# Side-chain swaps in a nanobody against a Pseudomonas DUF1652 protein

The target was a DUF1652 domain-containing protein from an unclassified Pseudomonas, and the sequence used may be just one domain of it.

Target sequence: MFLSALELRNIIESSFLPKRCQCSLSPDLKMTVKVFAEDGTDTLDLLRTDIDAQHLNSCREIHELIAGLRSDLYHHHGENEHHEVLGKAL

The binder was a 115-residue nanobody, numbered here sequentially rather than by an antibody scheme.

Starting design: QVQLQESGGGLVQAGGSLRLSCAVSGITSPIPLSYWYRQAPGKQRELVAIISIYGVAAYADSAKGRFTISRDNTKNTVYLQMDNLKPEDTAVYYCNALTSRGDYWGQGTQVTVSS

Here is the predicted structure of the unmutated complex.
């Protein structure tokens, strides 16, 4: 086991601050990530379920999960900016 | 405006140690998640370590047991302590901060390990 469940949740939940994030892990190592709106309600900006945590065995795999979750969060809300930047910041 | 500046690189003999620093400016709260990357000439950029706002860390296999990521919230600074350095650790080292508003990168600091 690369990280404990607590360590993994800490890293995942921290990656969305200041947005509130709840990361839960079931006994069969399935993970659910909820990212809440910043409007003081329990409205979700992102919900991902059935994430396979048993294959998070390296720093790279954890980063790739975080990057995917952030992409899902921001692509759902920001899909219309193609006109601006093809060669900007990568 | 968030800005990151790396320092602490240089030339060191194999087996030696260096401590890299990443000073963060333009932010009023601690960085939520920070990374150290490195890139050797002709190679792809490689993730070395992650640290959360609460100090929880994870490491690449190449860094385990030799490198330690840490942070000092009073200085708003993230560190990479590199011990037992090897010639293959020669690279430009970059810090990165991941926030809900975007990703911020430093300019990099050169580490050269002579055999």

The site was largely helical, taking in the target's Glu7 to Phe16 stretch and a face running from Cys59 through His63 and Arg70 to Tyr74. Target loops added Phe2, Leu3, Leu17, Pro18, Lys19 and Glu38. At the start, the binder's CDR2 lay mainly against the N-terminal residues, CDR1 reached Ser15, Leu17 and His63, and CDR3 met Arg70 and Tyr74.

Every structure and outcome here was computed, not measured at the bench. Each design was built on the incumbent, the best so far, and compared with it.

## Tyr59→Leu and Thr99→Ser

With Tyr59→Leu and Thr99→Ser engineered into the binder, the target was predicted to find it a tighter partner. Position 59, in CDR2, only grazed target Phe2 and Cys59 either way, and position 99, in CDR3, kept its backbone hydrogen bond to target Arg70.

The changes came nearby. Binder Ser100 settled against target Phe16 and bonded to its backbone, Tyr37 took over from Tyr35 in bonding to target His63, and Asp103 lost its salt bridge to target Arg70. Losing threonine's methyl may have let CDR3 reseat, but neither swap was tested alone. Both were carried forward.

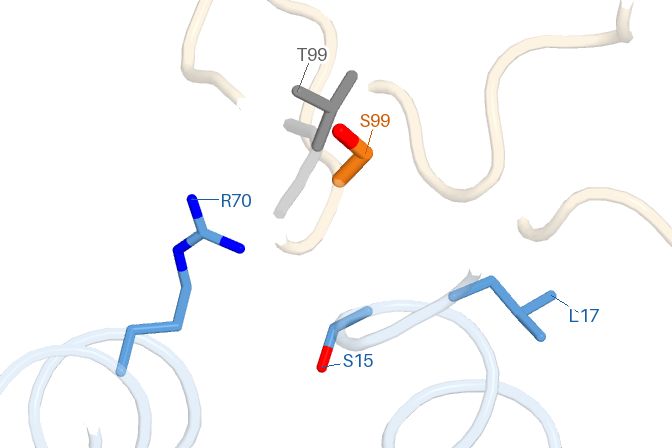
Thr99→Ser near target Ser15, Leu17 and Arg70, with the old side chain gray, the new one orange and target residues blue. These views use one predicted model apiece and draw its polar contacts as dashes; the text goes by what most predictions agree on, which may be fewer bonds.

## Leu59→Ala

Predicted binding, given Leu59→Ala, dropped. Alanine brushed target Phe2 and Cys59 much as leucine had, but the binder's framework Lys64 stopped packing on Phe2. A larger side chain at 59 may have helped shape that edge of the binder. Leucine stayed.

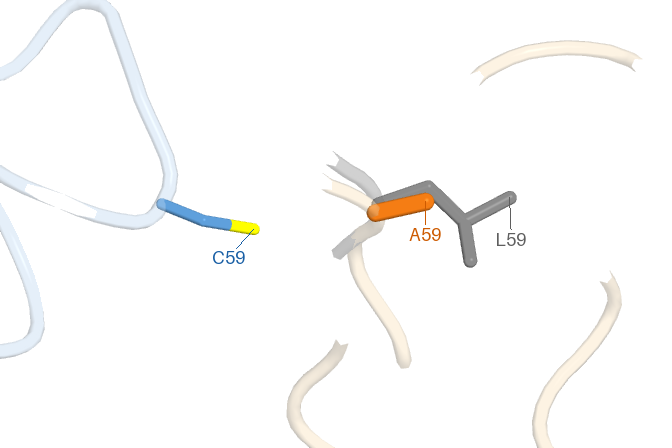
Leu59→Ala beside target Cys59.

## Tyr35→Glu and Ser100→Gly

In silico, Tyr35→Glu with Ser100→Gly left affinity about where it was. In CDR1, Glu35 still packed on target His63 and added a hydrogen bond to it. Gly100 gave up serine's side-chain bonds to the backbone of target Phe16 and Leu17 and its packing on Phe16 and Lys19. It kept a main-chain bond with Leu17 and gained one to target Tyr74, while binder Ile50 lost target Ile62. Gains and losses may have cancelled, and the incumbent stood.

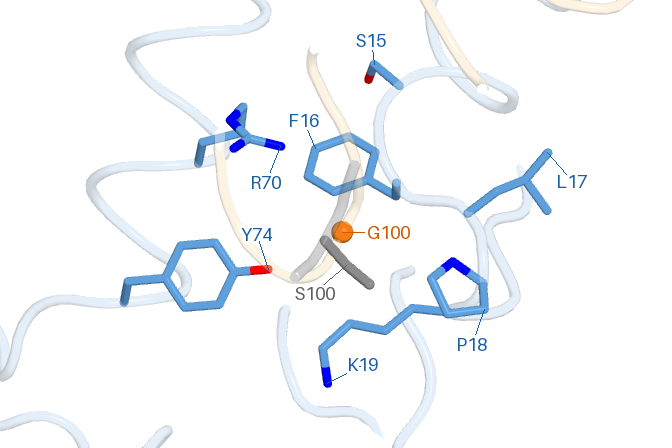
Ser100→Gly with target Phe16, Leu17, Lys19 and Tyr74.

## Tyr35→Arg, Leu59→Ala and Leu98→Arg

Once Tyr35→Arg, Leu59→Ala and Leu98→Arg were introduced, the target was expected to find the binder a far looser partner. The complex could not be modelled reliably, so there were no new contacts to read. Binder Tyr35 had rested on target His63, and Leu98 of CDR3 on target Arg70. Long cationic side chains plausibly suited neither spot, and Ala59 had already been unfavorable alone. None was kept.

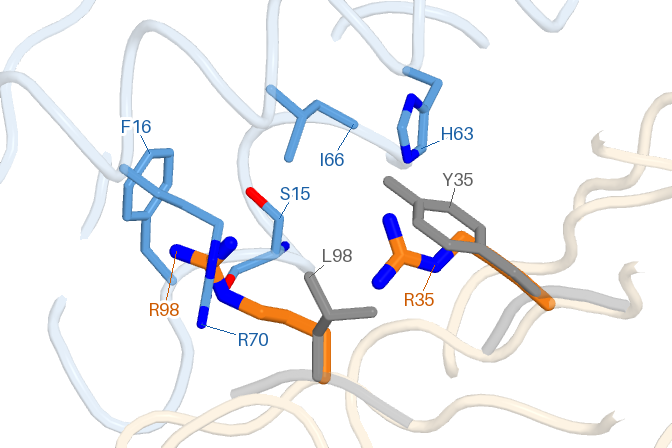
Leu98→Arg and Tyr35→Arg laid onto the earlier design's pose, near target His63, Ile66 and Arg70.

## Arg101→Glu

Modelled binding, given Arg101→Glu in CDR3, fell. Arginine had packed on target Pro18 and formed a salt bridge with target Glu38. Glutamate preserved the packing but lost the bridge, putting an acid where a cation had served. That made the charge pair the likely cause, and arginine was retained.

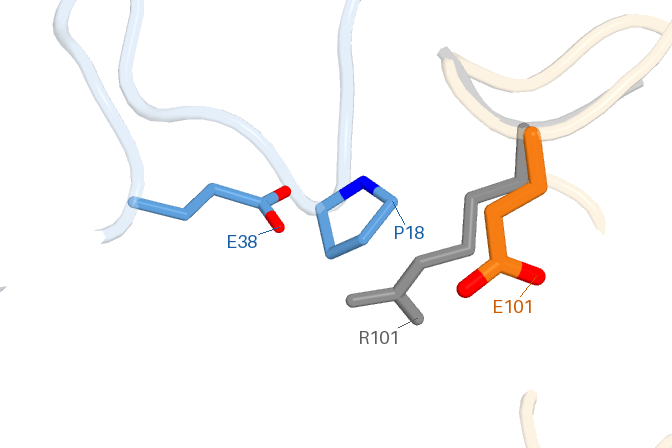
Arg101→Glu with target Pro18 and Glu38.

## Tyr104→Trp

By calculation, Tyr104→Trp raised affinity for the target. Neither ring, at the end of CDR3, made a lasting contact with the target, so the contacts did not explain the gain. The larger indole might have steadied the loop from within the nanobody. This design became the incumbent.

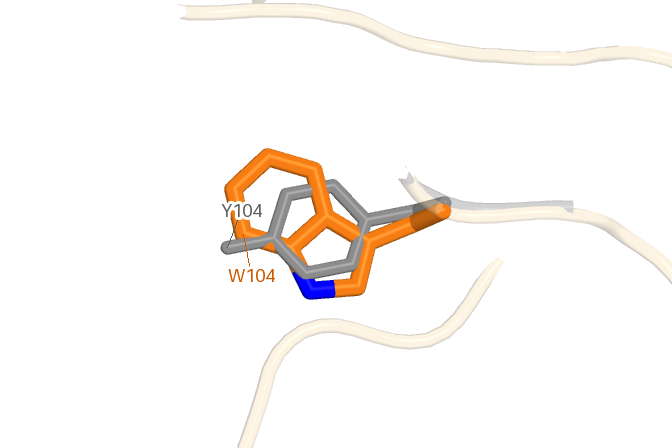
Tyr104→Trp, with no target residue close enough to be drawn.

## Pro32→Glu

With Pro32→Glu in CDR1, the target was predicted to find the binder a much looser partner. Proline had packed on target Leu17, whereas the glutamate design could not be placed with any certainty. The swap brought a charge to a nonpolar contact and removed the ring that restrains the backbone, and either could have mattered. It was discarded.

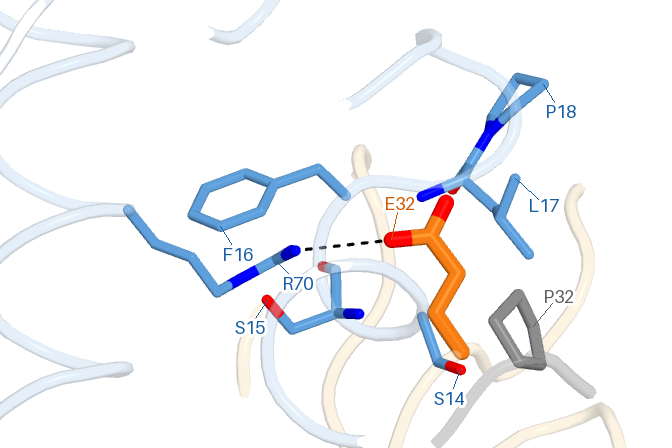
Pro32→Glu near target Ser15, Phe16, Leu17 and Pro18.

## Ser29→Leu, Arg101→Asn and Asp103→Trp

Computed binding, given Ser29→Leu, Arg101→Asn and Asp103→Trp, stayed roughly level. Position 29, in CDR1, had no persistent target contact before or after. Asn101 lost the bridge to target Glu38 and only skimmed Pro18. Trp103 packed on target His63, whereas aspartate had merely grazed Arg70.

Binder Tyr35 also regained its bond to His63, and Leu33 lost its packing on target Ile66. The new aromatic contact may have offset the missing charge pair. The incumbent was unchanged.

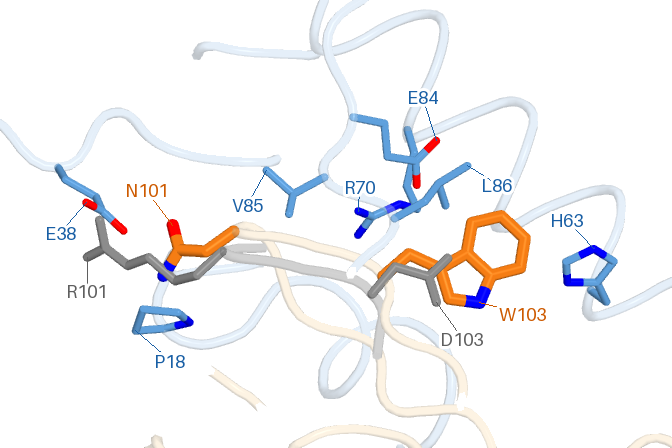
Asp103→Trp and Arg101→Asn with target Pro18, Glu38, His63 and Arg70.

## Pro32→Asp

In silico, Pro32→Asp lowered affinity sharply. As with glutamate, no dependable arrangement of the complex emerged. Shortening the acid did not help, which suggested that the trouble was charge beside target Leu17, the loss of proline, or both. Proline stayed.

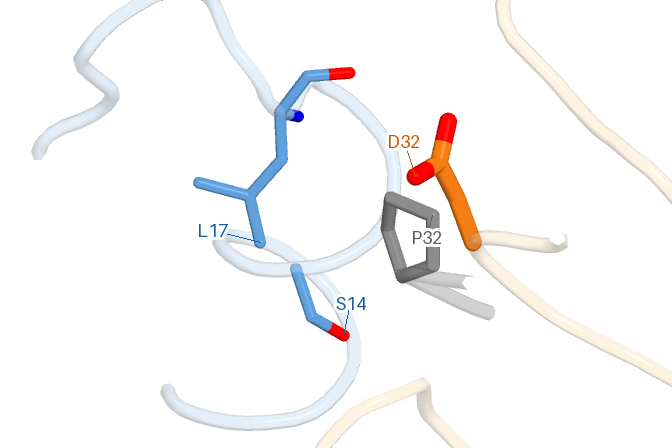
Pro32→Asp near target Ser14 and Leu17.

## Leu98→Lys

When Leu98→Lys was built in, the target was expected to find the binder a far looser partner. Lysine still packed on target Arg70, and the only contact lost was between binder Ala58 and target Leu3. That seemed too little for so large a fall. More likely, leucine had lain comfortably along the arginine, while lysine brought like charges together, a reading that also fitted the earlier Arg98 design. Leucine was kept.

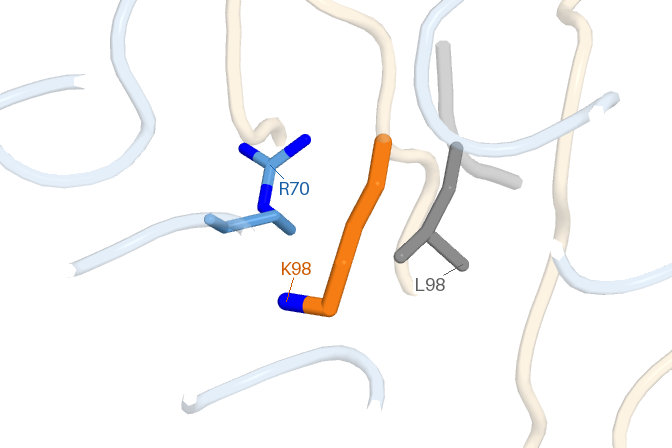
Leu98→Lys beside target Arg70.

## Pro32→Met and Ser100→Val

Predicted binding, given Pro32→Met and Ser100→Val, dropped steeply. Methionine still packed on target Leu17, but the whole pose shifted. Val100 rested on target Pro18 without serine's bonds to Phe16 and Leu17. Binder Arg101 lost target Pro18 and Glu38, and Gly102 lost its backbone bond to target Arg70.

New packing, of binder Leu47 on target Arg60 and binder Tyr54 on target Ser14, evidently did not compensate. The swaps could not be separated here, though the result hinted that hydrophobicity alone could not replace proline. The pair was dropped.

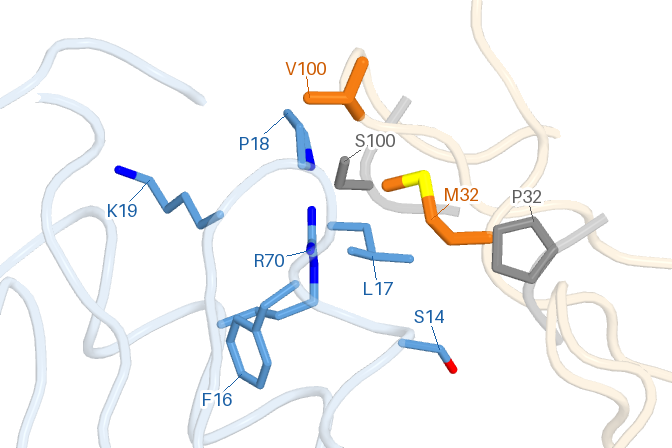
Ser100→Val and Pro32→Met with target Phe16, Leu17, Pro18 and Lys19.

## Ser29→Leu, Ser100→Val and Asp103→Trp

By calculation, Ser29→Leu, Ser100→Val and Asp103→Trp together raised affinity. Val100 lacked serine's hydroxyl but packed on target Phe16, Leu17 and Lys19, kept the main-chain bond with Leu17 and added one to target Tyr74. Trp103 again lay on target His63, and Leu29 remained without a steady partner. Binder Tyr35 replaced Tyr37 in bonding to His63, and Leu33 left target Ile66.

Unlike the earlier design with Leu29 and Trp103, this one had both Val100 and Arg101, so either could explain the difference. Valine's fit here also pointed to Met32 as the likelier problem in the preceding design. All three swaps entered the incumbent.

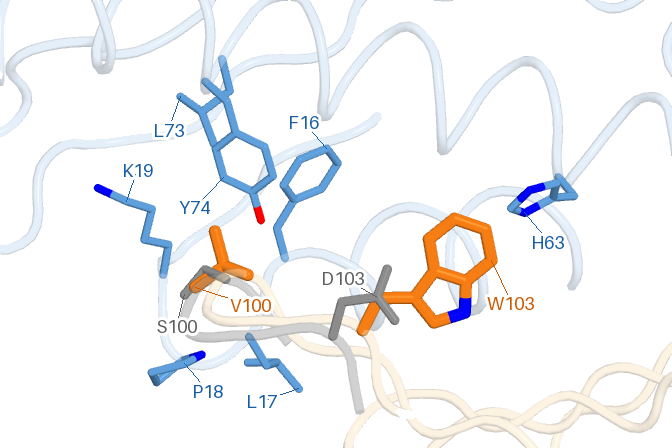
Ser100→Val and Asp103→Trp with target Phe16, Leu17, Lys19, His63 and Tyr74.

## Arg101→Met, Gly102→Asp and Trp103→Leu

With Arg101→Met, Gly102→Asp and Trp103→Leu in CDR3, the target was predicted to find the binder a looser partner. Met101 abandoned target Pro18 and Glu38, and Leu103 no longer packed on His63. All three new residues only brushed target Arg70, and even Asp102 made no salt bridge with it. New bonds from binder Tyr37 to His63 and the Val100 backbone to Arg70 apparently fell short of repaying the losses. The incumbent held.

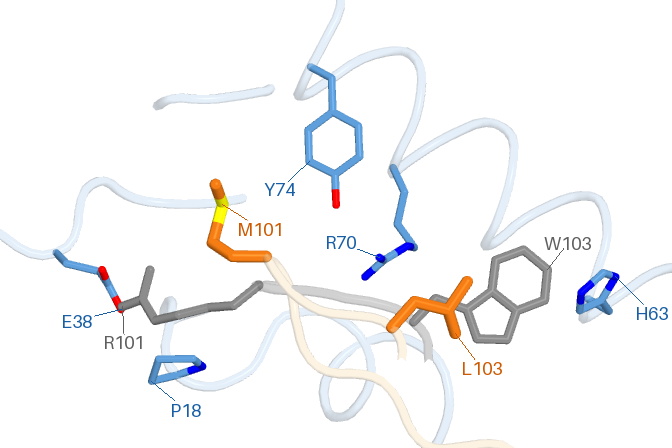
Arg101→Met and Trp103→Leu with target Pro18, Glu38, His63 and Arg70.

## Ser52→Asn, Leu59→Asn and Arg101→Tyr

Modelled binding, given Ser52→Asn, Leu59→Asn and Arg101→Tyr, fell a long way. In CDR2, Asn52 kept serine's contacts with target Asn10 and Ile11 and added hydrogen bonds to Ser14 and the Asn10 backbone. Binder Tyr54 also gained Ser14.

However, Tyr101 packed on target Pro18 with no bridge to Glu38. Asn59 remained peripheral, binder Lys64 again left target Phe2, and Leu33 left target Ser15. Extra hydrogen bonds need not pay, since polar groups must shed water to make them. No swap could be singled out, and none was adopted.

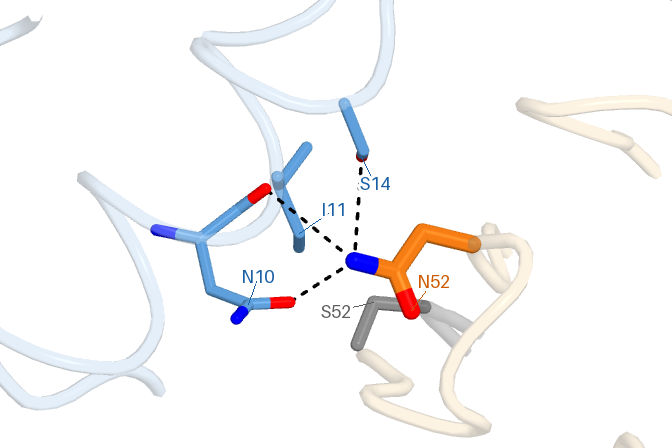
Ser52→Asn with target Asn10, Ile11 and Ser14.

## Tyr35→Arg, Ala58→Thr and Gly102→Ala

In silico, Tyr35→Arg, Ala58→Thr and Gly102→Ala lowered affinity greatly, leaving no credible model of the complex. Binder Tyr35 had packed on and bonded to target His63, Ala58 in CDR2 had nestled against target Phe2 and Leu3, and Gly102 had skimmed target Arg70. Arg35 was suspect, having appeared in an earlier design that could not be placed, but crowding at either small residue was also possible. All were set aside.

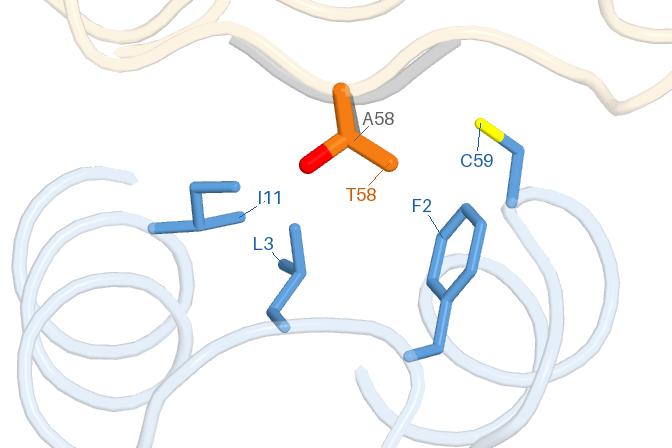
Ala58→Thr laid onto the earlier design's pose, near target Phe2, Leu3, Ile11 and Cys59.

## Tyr54→Asn, Val56→Ser and Val100→Thr

After Tyr54→Asn, Val56→Ser and Val100→Thr, the target was expected to find the binder a much looser partner. Asn54 still packed on target Asn10, but Ser56 exchanged valine's packing on target Glu7, Asn10 and Ile11 for a hydrogen bond to Asn10, while binder Ser52 lost its own. Thr100 traded packing on target Leu17 for a bond to its backbone.

Binder Ile53 gained packing on Leu17, and Tyr37 a bond to target His63. Since serine had been workable at 100, the loss of nonpolar surface in CDR2 seemed the likelier cost. The incumbent remained.

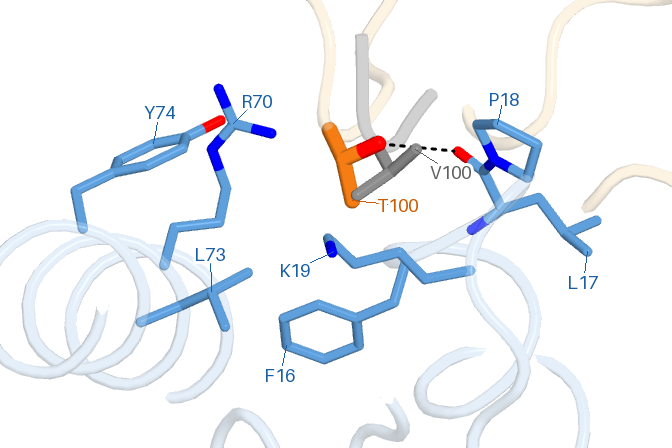
Val100→Thr with target Phe16, Leu17, Lys19 and Tyr74.

## Ile53→Trp, Leu59→Ile and Val100→Gly

Computed binding, given Ile53→Trp, Leu59→Ile and Val100→Gly, dropped heavily. Ile53 in CDR2 had grazed target Ser14 and Leu17, and tryptophan grazed only Ser14. Ile59 made leucine's faint contacts, but binder Lys64 lost target Phe2. Gly100 extended its main-chain bonding to target Ser15 and Phe16 while surrendering valine's packing.

Binder Trp103 and Trp104 picked up target His83 and Leu86, respectively. Glycine at 100 had earlier appeared in a level design, so it could not simply take the blame. These swaps were not kept.

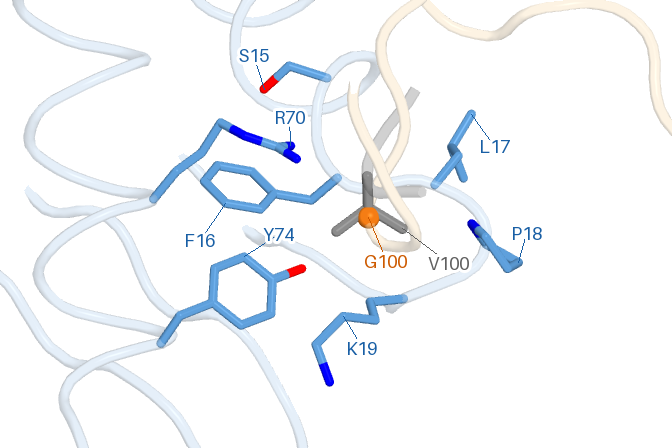
Val100→Gly with target Ser15, Phe16, Leu17, Lys19 and Tyr74.

## The best design

The best design overall carried Ser29→Leu, Tyr59→Leu, Thr99→Ser, Ser100→Val, Asp103→Trp and Tyr104→Trp. It was predicted to bind far better than the start, with a confidently modelled interface.

Final sequence: QVQLQESGGGLVQAGGSLRLSCAVSGITLPIPLSYWYRQAPGKQRELVAIISIYGVAALADSAKGRFTISRDNTKNTVYLQMDNLKPEDTAVYYCNALSVRGWWWGQGTQVTVSS

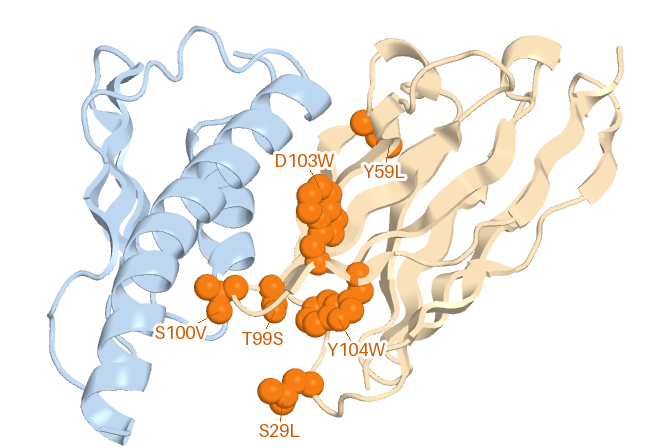
The whole final complex, with the target pale blue, the binder pale orange and side chains that differ from the start as orange spheres.

## What this target wants

The predictions favored a CDR3 that held the target's Phe16 to Lys19 segment, with a compact residue at binder position 100 pairing its backbone with Leu17. Valine served in the best design. They also favored Arg101 opposite target Glu38 and an uncharged Leu98 against target Arg70. Binder Tyr35 and Trp103 covered target His63, though Trp103 was never tested alone, and Trp104 helped for no visible reason.

Elsewhere, the favored designs kept binder Pro32 against target Leu17, and Leu47 and Ile50 over target Cys59. Small Ser52 bonded to target Asn10, while Tyr54, Val56 and Ala58 packed along the target's N-terminal region. Leucine was preferred to alanine at binder position 59.

The predictions argued most clearly against acids at binder positions 32 and 101 and positive charge at 98. On evidence from combined swaps only, they also disfavored Met32, Arg35 and trading CDR2 packing for small polar side chains.